Q: The target is a Pseudomonadota protein from the hemolysin-related proteins containing CBS domains.

Target sequence: MNTGDIQGLVTVEDILEEIVGDFTTSMSPTLAEEVTPLNDGTVIIDGSANVREINKAFNWHLPEDEARTVNGIILEALEEIPVPGTRVRIEQYDIDILDVQDNMIKQVKVMPVKSLRESVAE

Starting nanobody: QVQLQESGGGLVQAGGSLRLSCTTSGRTDSLQQMSWFRQAPGEEREFVGAIIIGTGRTYYADSVKGRFTISRDNAKNTFYLQMNSLKTEDTAVYYCAADDMIIIGPEGGDFAYWGQGTQVTVSS

Predicted complex (target, then binder):
């Protein structure tokens, strides 16, 4: 892309979307700092990341009920503080707990679980 | 690989008690959840209860709360289902199931490892 062609229309958000890639092009600057997509389809995510924004950026369907953060939805599901190394499946997402500090989940790795029957609608 | 073997099933009168055992073997150090299920003839398999191995927290179906208790032998490799105040509707084949992950959801049917089952029959 030639920067001269879009100089008058480019916003900070447009530049950040280009840096993070196609499936994350709607990602806010704050969220972009909280996620690290990996080559195998997994994503490392800070516990403070907003679930609604995660779902929007990755086209995921993590629960958006009471809790608003990744830490919150996992603690609601477990009803206790996990230890690092805990693995949990919530909906169709496998979640590895990577770091816990001060009774809060600080970092996780999330892998969407693909059905053996292939996802055909979404 | 993990192998599960249930034992302790049998015939018991209503109001009685029975303790089931689930012995685990193989590569068991990665297990994070053990669950009990049951299936009566002509019925779908039904969740009974679970224990989260790392924390020891237990969960139970409403139909058995207060009557059934799940525990683990500190020598490892064996989990128990203590069933008290048994009713005829508790008659079923009981299965233990285990997974390397904690499985959240009311169905709980996608466990990696299953035992072969043990029959519990409650007579009136």

A: All structures and binding outcomes here are computed predictions, not measurements.

Q: Gain, loss or no change from Q32D, in the nanobody's CDR1?

A: A predicted loss. The glutamine hydrogen-bonds to the backbone of target R87. Aspartate is shorter and cannot donate a hydrogen bond, which may matter, but the mutant cannot be placed reliably on the target, so its contacts are unknown. The starting design remains the parent, the best so far.

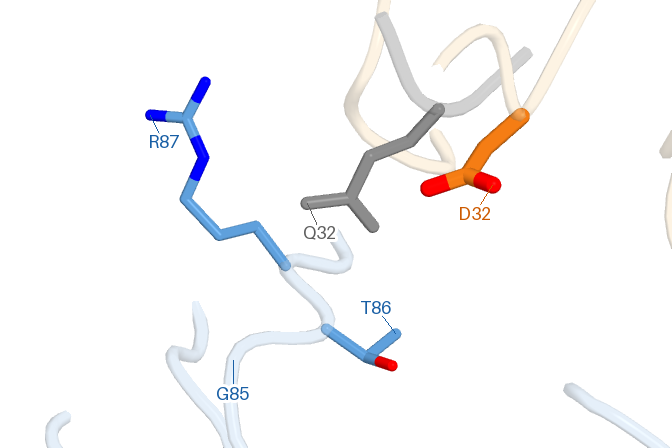
Q32D beside target G85, T86 and R87, with the old side chain gray, the new one orange and target residues blue. Only one of the repeated predictions is pictured each time, with dashes for its possible hydrogen bonds; some don't hold up in repeat predictions, and the text doesn't count them.

Q: Estimate whether M101N, in CDR3, improves, impairs or maintains binding.

A: It likely maintains binding. Methionine lies against target R87, V88, R89 and D94, while asparagine keeps only R87 and V88. New backbone hydrogen bonds from binder S30 and D100 to target R87 may offset that. The parent stays.

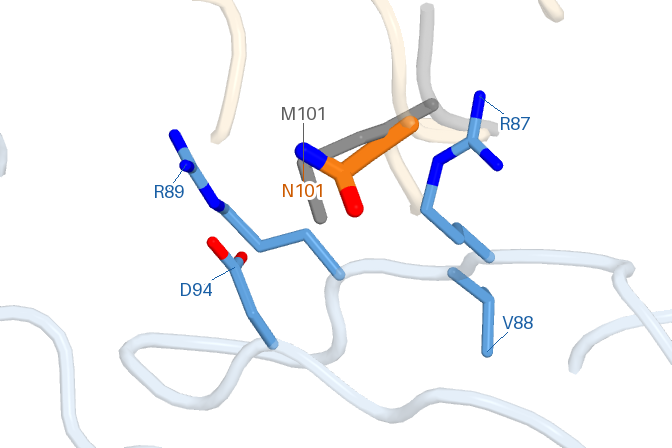
M101N with target R87, V88, R89 and D94.

Q: How does M101Y change binding?

A: It boosts predicted binding, and this mutant becomes the parent. Tyrosine rests against target R87, V88 and D94 and adds a hydrogen bond to D96. Binder S30 and D100 again bond to target R87, but they also do so with asparagine, so the ring and its hydroxyl are the likelier source of the gain.

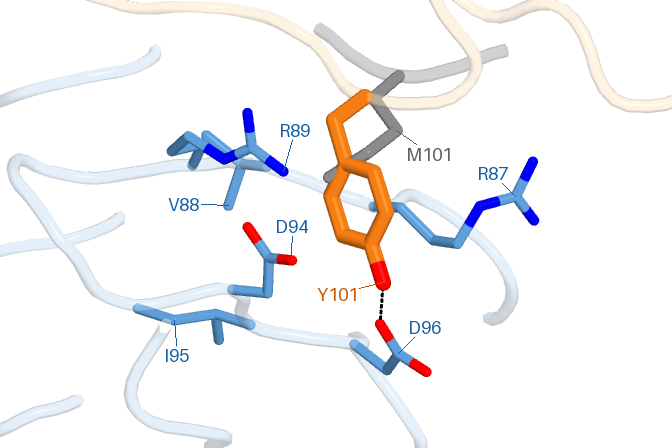
M101Y with target R87 to R89 and D94 to D96.

Q: Does Q32T improve the fit at the interface?

A: No, predicted binding worsens sharply. In the parent, the glutamine hydrogen-bonds to the backbone of target G85 and R87 and lies along T86 and R87. The threonine mutant has no dependable placement. As with aspartate, the side chain may be too short to reach that strand.

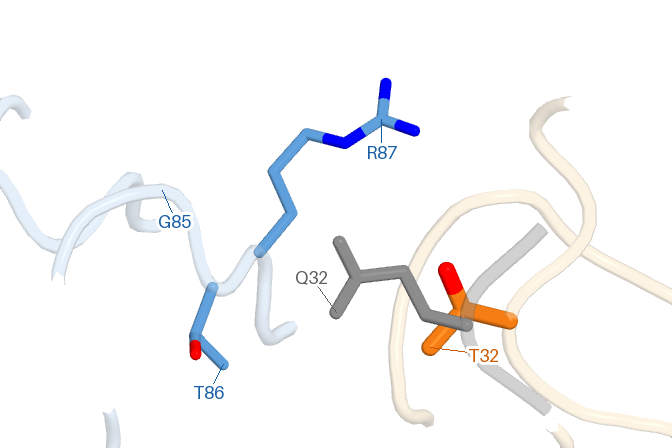
Q32T beside target G85, T86 and R87.

Q: Gain, loss or no change from D110Q, in CDR3?

A: No real change is predicted, so the swap is not kept. Aspartate and glutamine both only graze target R89, which suggests that the negative charge contributes little here.

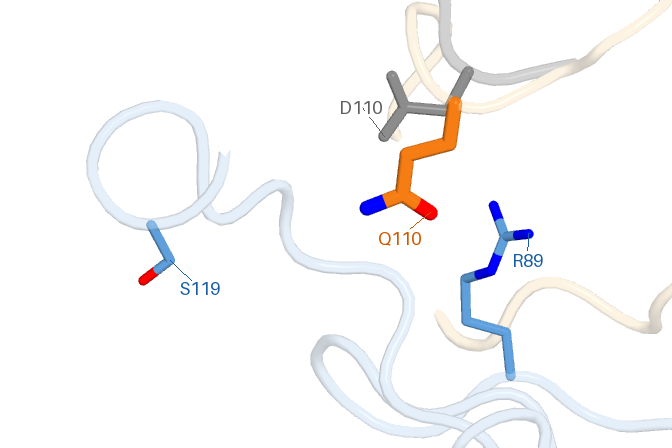
D110Q with target R89 and S119.

Q: Is R57P, in CDR2, likely to improve, impair or maintain binding?

A: It likely impairs binding. Arginine forms a salt bridge with E79 in a target loop, whereas proline makes no lasting contact. Losing the charge pair is the simplest explanation, though proline may also constrain the binder's backbone.

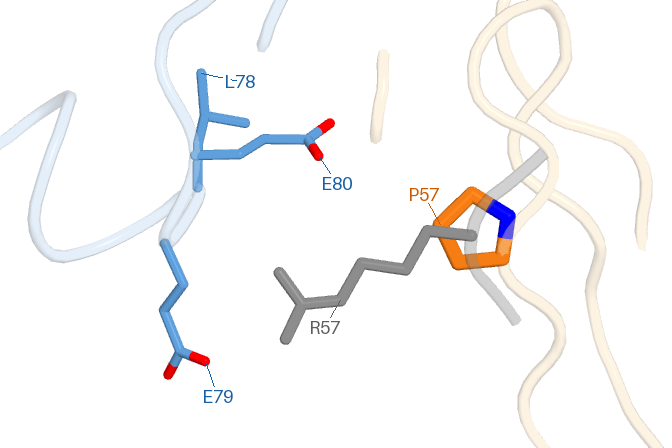
R57P with target L78, E79 and E80.

Q: What does T55S, also in CDR2, do to binding?

A: It strengthens predicted binding, and the swap joins M101Y in the parent. Threonine hydrogen-bonds to target E80 in the starting design, but only leans against it once M101Y is present. Serine makes the hydrogen bond, perhaps because its hydroxyl turns more freely toward the carboxylate without a neighboring methyl group.

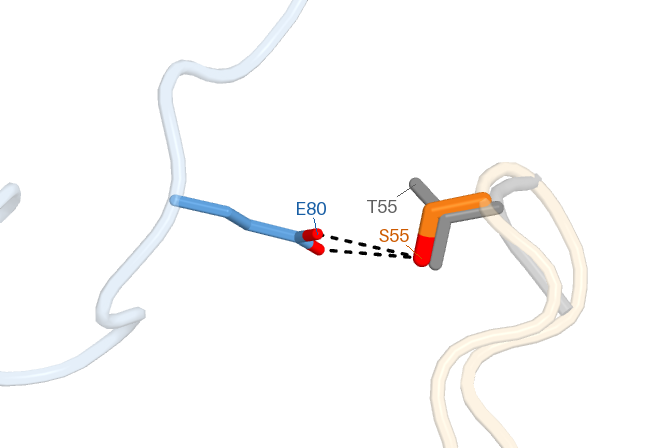
T55S beside target E80.

Q: Does Y101W improve complementarity with the target?

A: No, modelled binding worsens. Tryptophan covers more of the target, adding R89 and I95, but loses the hydrogen bond to D96, and binder Q32 slips off target T86. The extra surface apparently does not make up for those losses.

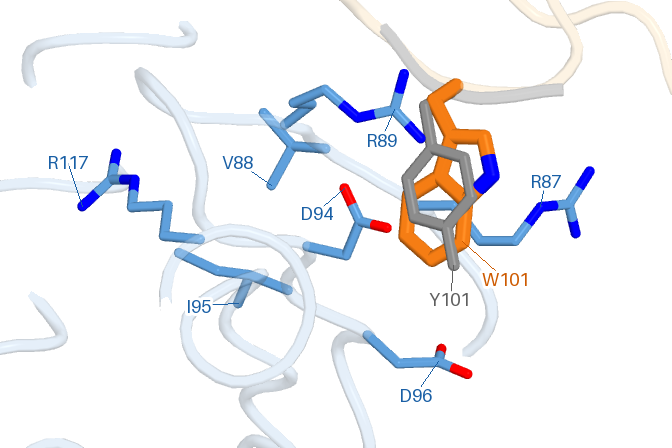
Y101W with target R87 to R89, D94 to D96 and R117.

Q: And Y101A: gain, loss or no change?

A: A large predicted loss. Alanine touches only target R87, giving up V88, D94 and the bond to D96. The backbone hydrogen bonds from binder S30 and D100 to target R87 also disappear, so a side chain this small may leave the surrounding interface unsupported.

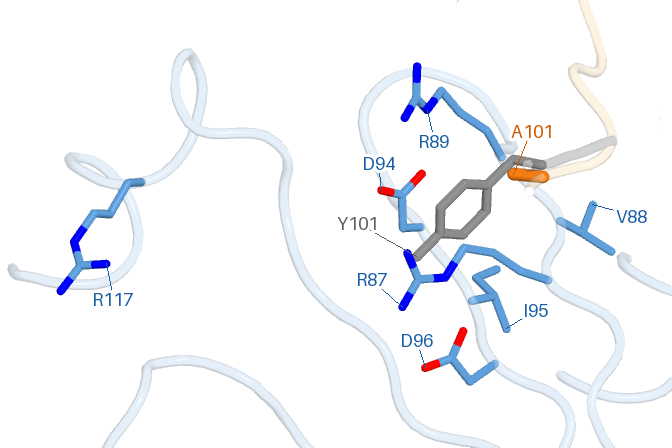
Y101A with target R87 to R89, D94 to D96 and R117.

Q: Would you expect S30E, in CDR1, to improve, impair or maintain binding?

A: It likely maintains binding. Glutamate preserves the backbone hydrogen bond to target R87 and adds a salt bridge with it. The contacts do not explain why that brings no benefit, though pulling charges away from water can cost as much as pairing them returns. The parent keeps serine.

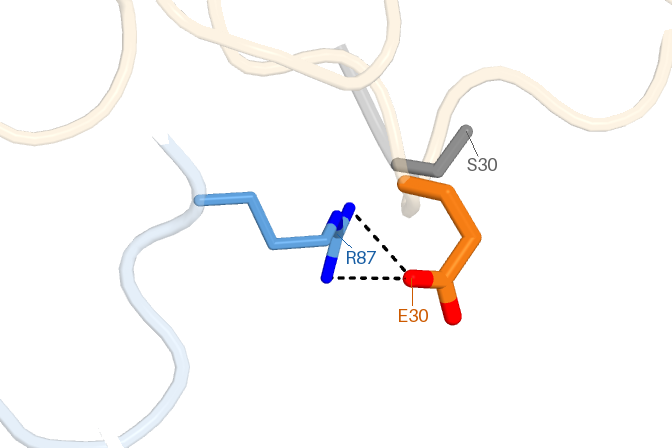
S30E beside target R87.

Q: Explain briefly how Y101R changes binding.

A: It erodes predicted binding. Arginine forms a salt bridge with target D94, but loses the bond to D96 and brings its positive charge close to target R89 and R117. Binder Q32 also stops resting against target T86 and R87. Repulsion and lost contacts plausibly outweigh the new pair.

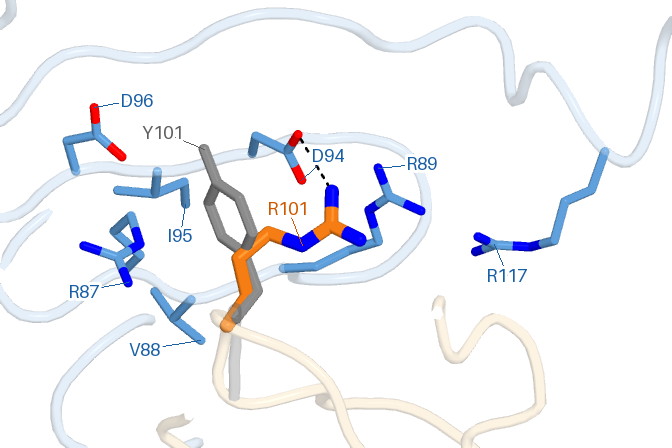
Y101R with target R87 to R89, D94 to D96 and R117.

Q: Does I102Q, in CDR3, make a better match to the target?

A: No, binding is predicted to weaken. Both residues pair backbone to backbone with target R87 and R89 and touch V88, but only isoleucine also contacts L78. A polar amide probably suits that leucine and valine surface less well than a hydrocarbon side chain.

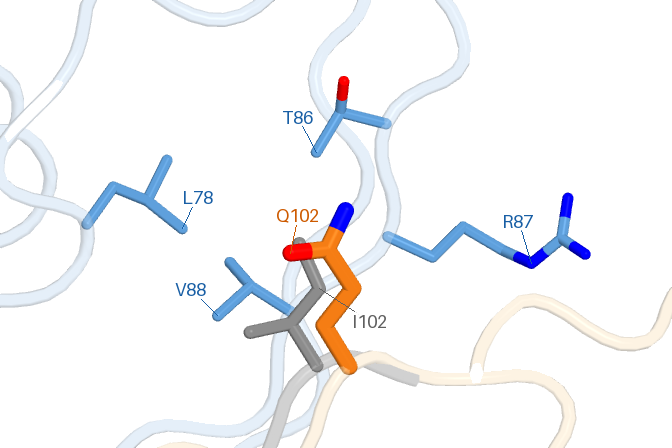
I102Q with target L78, T86, R87 and V88.

Q: Gain, loss or no change from R57Y?

A: A large computed loss. The parent's arginine lies against target E79, bonds to its backbone and pairs with its charge. Tyrosine merely brushes E79 and E80. Together with the proline result, this suggests that the acidic loop favors a long, positive partner, and that bulk is no substitute.

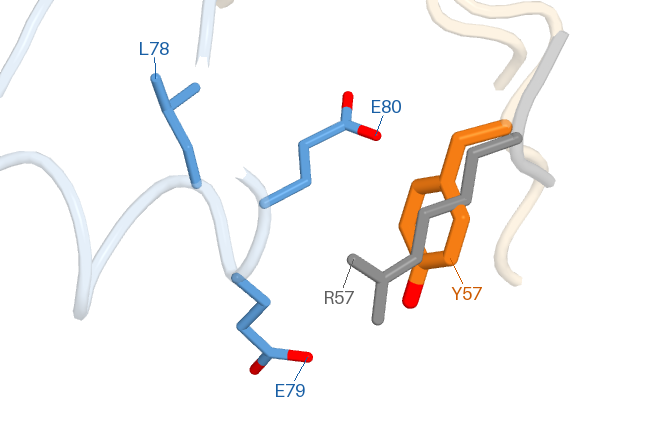
R57Y with target L78, E79 and E80.

Q: Estimate whether A112E, in CDR3, helps, harms or maintains binding.

A: It likely maintains binding, and the parent stays. Neither alanine nor glutamate holds a contact with the target, so the added charge seems to have nothing to act on.

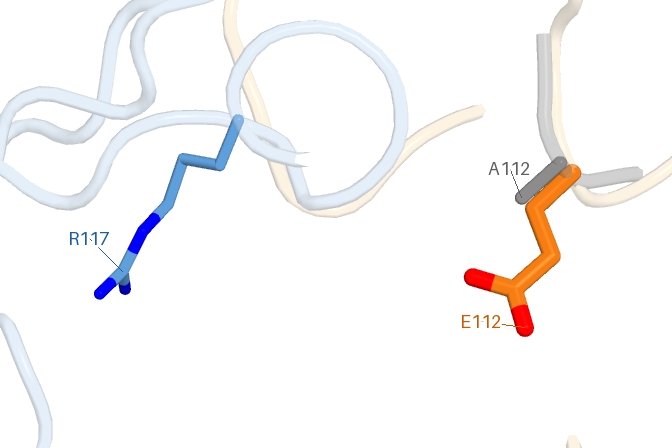
A112E with target R117.

Q: What does Y101V do to binding?

A: It greatly weakens predicted binding. Valine touches target R87 and R89 but misses V88, D94 and D96, and binder I104 loses its backbone pairing with target R89. The short, branched side chain seems both to lack reach and to disturb how CDR3 lies along the strand.

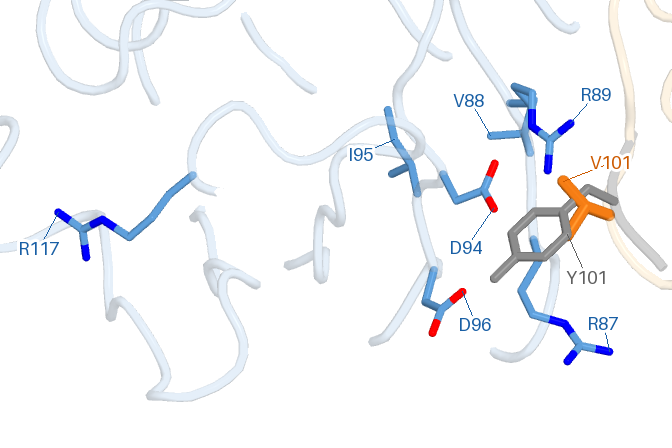
Y101V with target R87 to R89, D94 to D96 and R117.

Q: Does I52N, in CDR2, improve complementarity?

A: Yes, predicted binding improves, and this mutant becomes the parent. Isoleucine hardly reaches target E80, while asparagine hydrogen-bonds to it. An amide donor is plausibly a better neighbor for the carboxylate than a hydrocarbon, and it works alongside binder S55.

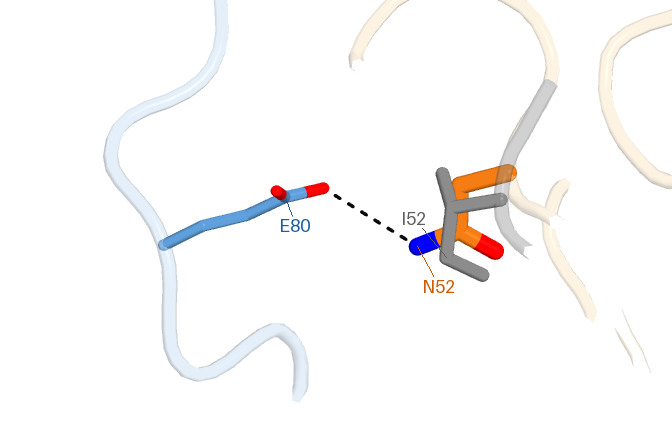
I52N beside target E80.

Q: Is D110N a gain, a loss or no change?

A: Essentially no predicted change, so aspartate stays. It skims target R89 and R117, and asparagine skims only R89. Like the glutamine swap, this points to a peripheral position.

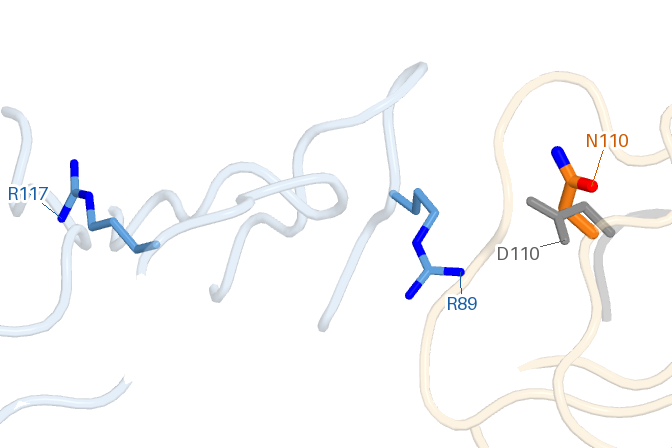
D110N with target R89 and R117.

Q: Would I104L, in CDR3, improve, impair or maintain binding?

A: It likely impairs binding severely. Isoleucine nestles against target A77, V88, R89 and I90 and pairs with the backbone of R89. Leucine keeps A77, V88 and I90 but loses both interactions with R89, and the salt bridge from binder D99 to target R117 goes too. Isoleucine branches next to the backbone and favors an extended strand, which may hold this part of CDR3 in register.

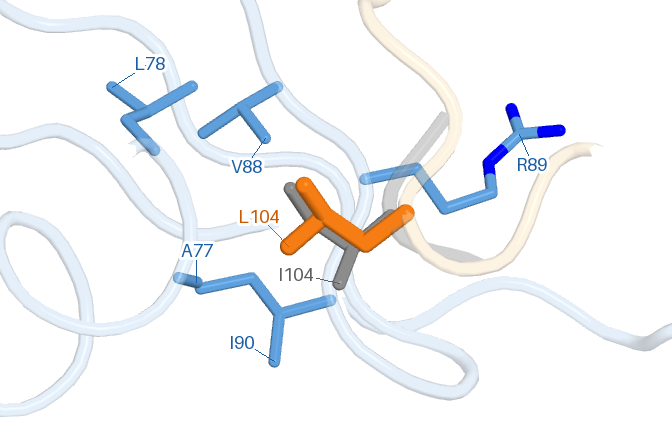
I104L with target A77, L78, V88, R89 and I90.

Q: Which design comes out best overall?

A: The one carrying I52N, T55S and M101Y. It is predicted to bind far better than the start, and its interface is modelled with confidence.

Final sequence: QVQLQESGGGLVQAGGSLRLSCTTSGRTDSLQQMSWFRQAPGEEREFVGAINIGSGRTYYADSVKGRFTISRDNAKNTFYLQMNSLKTEDTAVYYCAADDYIIIGPEGGDFAYWGQGTQVTVSS

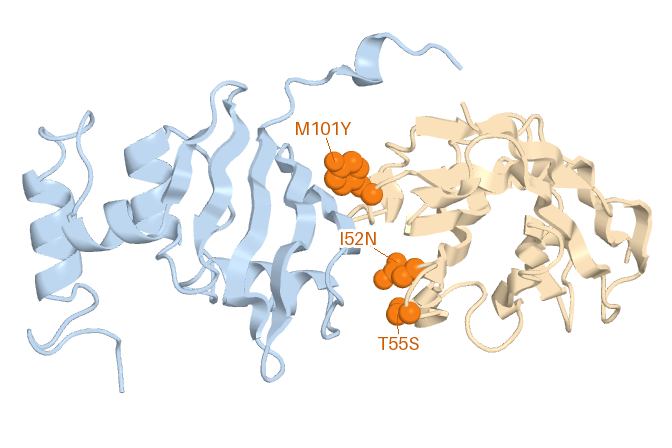
The final complex, with the target pale blue, the binder pale orange and the side chains from I52N, T55S and M101Y as orange spheres.

Q: What does this target want from a binder?

A: The predictions favor a CDR3 that pairs with the target's backbone at R87 and R89, with binder I102 and I104 covering the hydrophobic surface of target A77, L78, V88 and I90. At binder position 101 they favor tyrosine, spanning target R87, V88 and D94. Its hydrogen bond to target D96 may help, although that bond is not seen in the final complex.

In CDR1, they favor glutamine at 32, long enough to bond to the target's backbone. In CDR2, they favor small hydrogen-bond donors at 52 and 55 for target E80, and arginine at 57 for target E79.

They argue against shortening binder Q32, replacing R57 with proline or tyrosine, making I102 polar, or even moving the branch of I104. At 101, alanine, valine, arginine and tryptophan all fall short of tyrosine. The charge changes at binder positions 30, 110 and 112 offer no predicted advantage.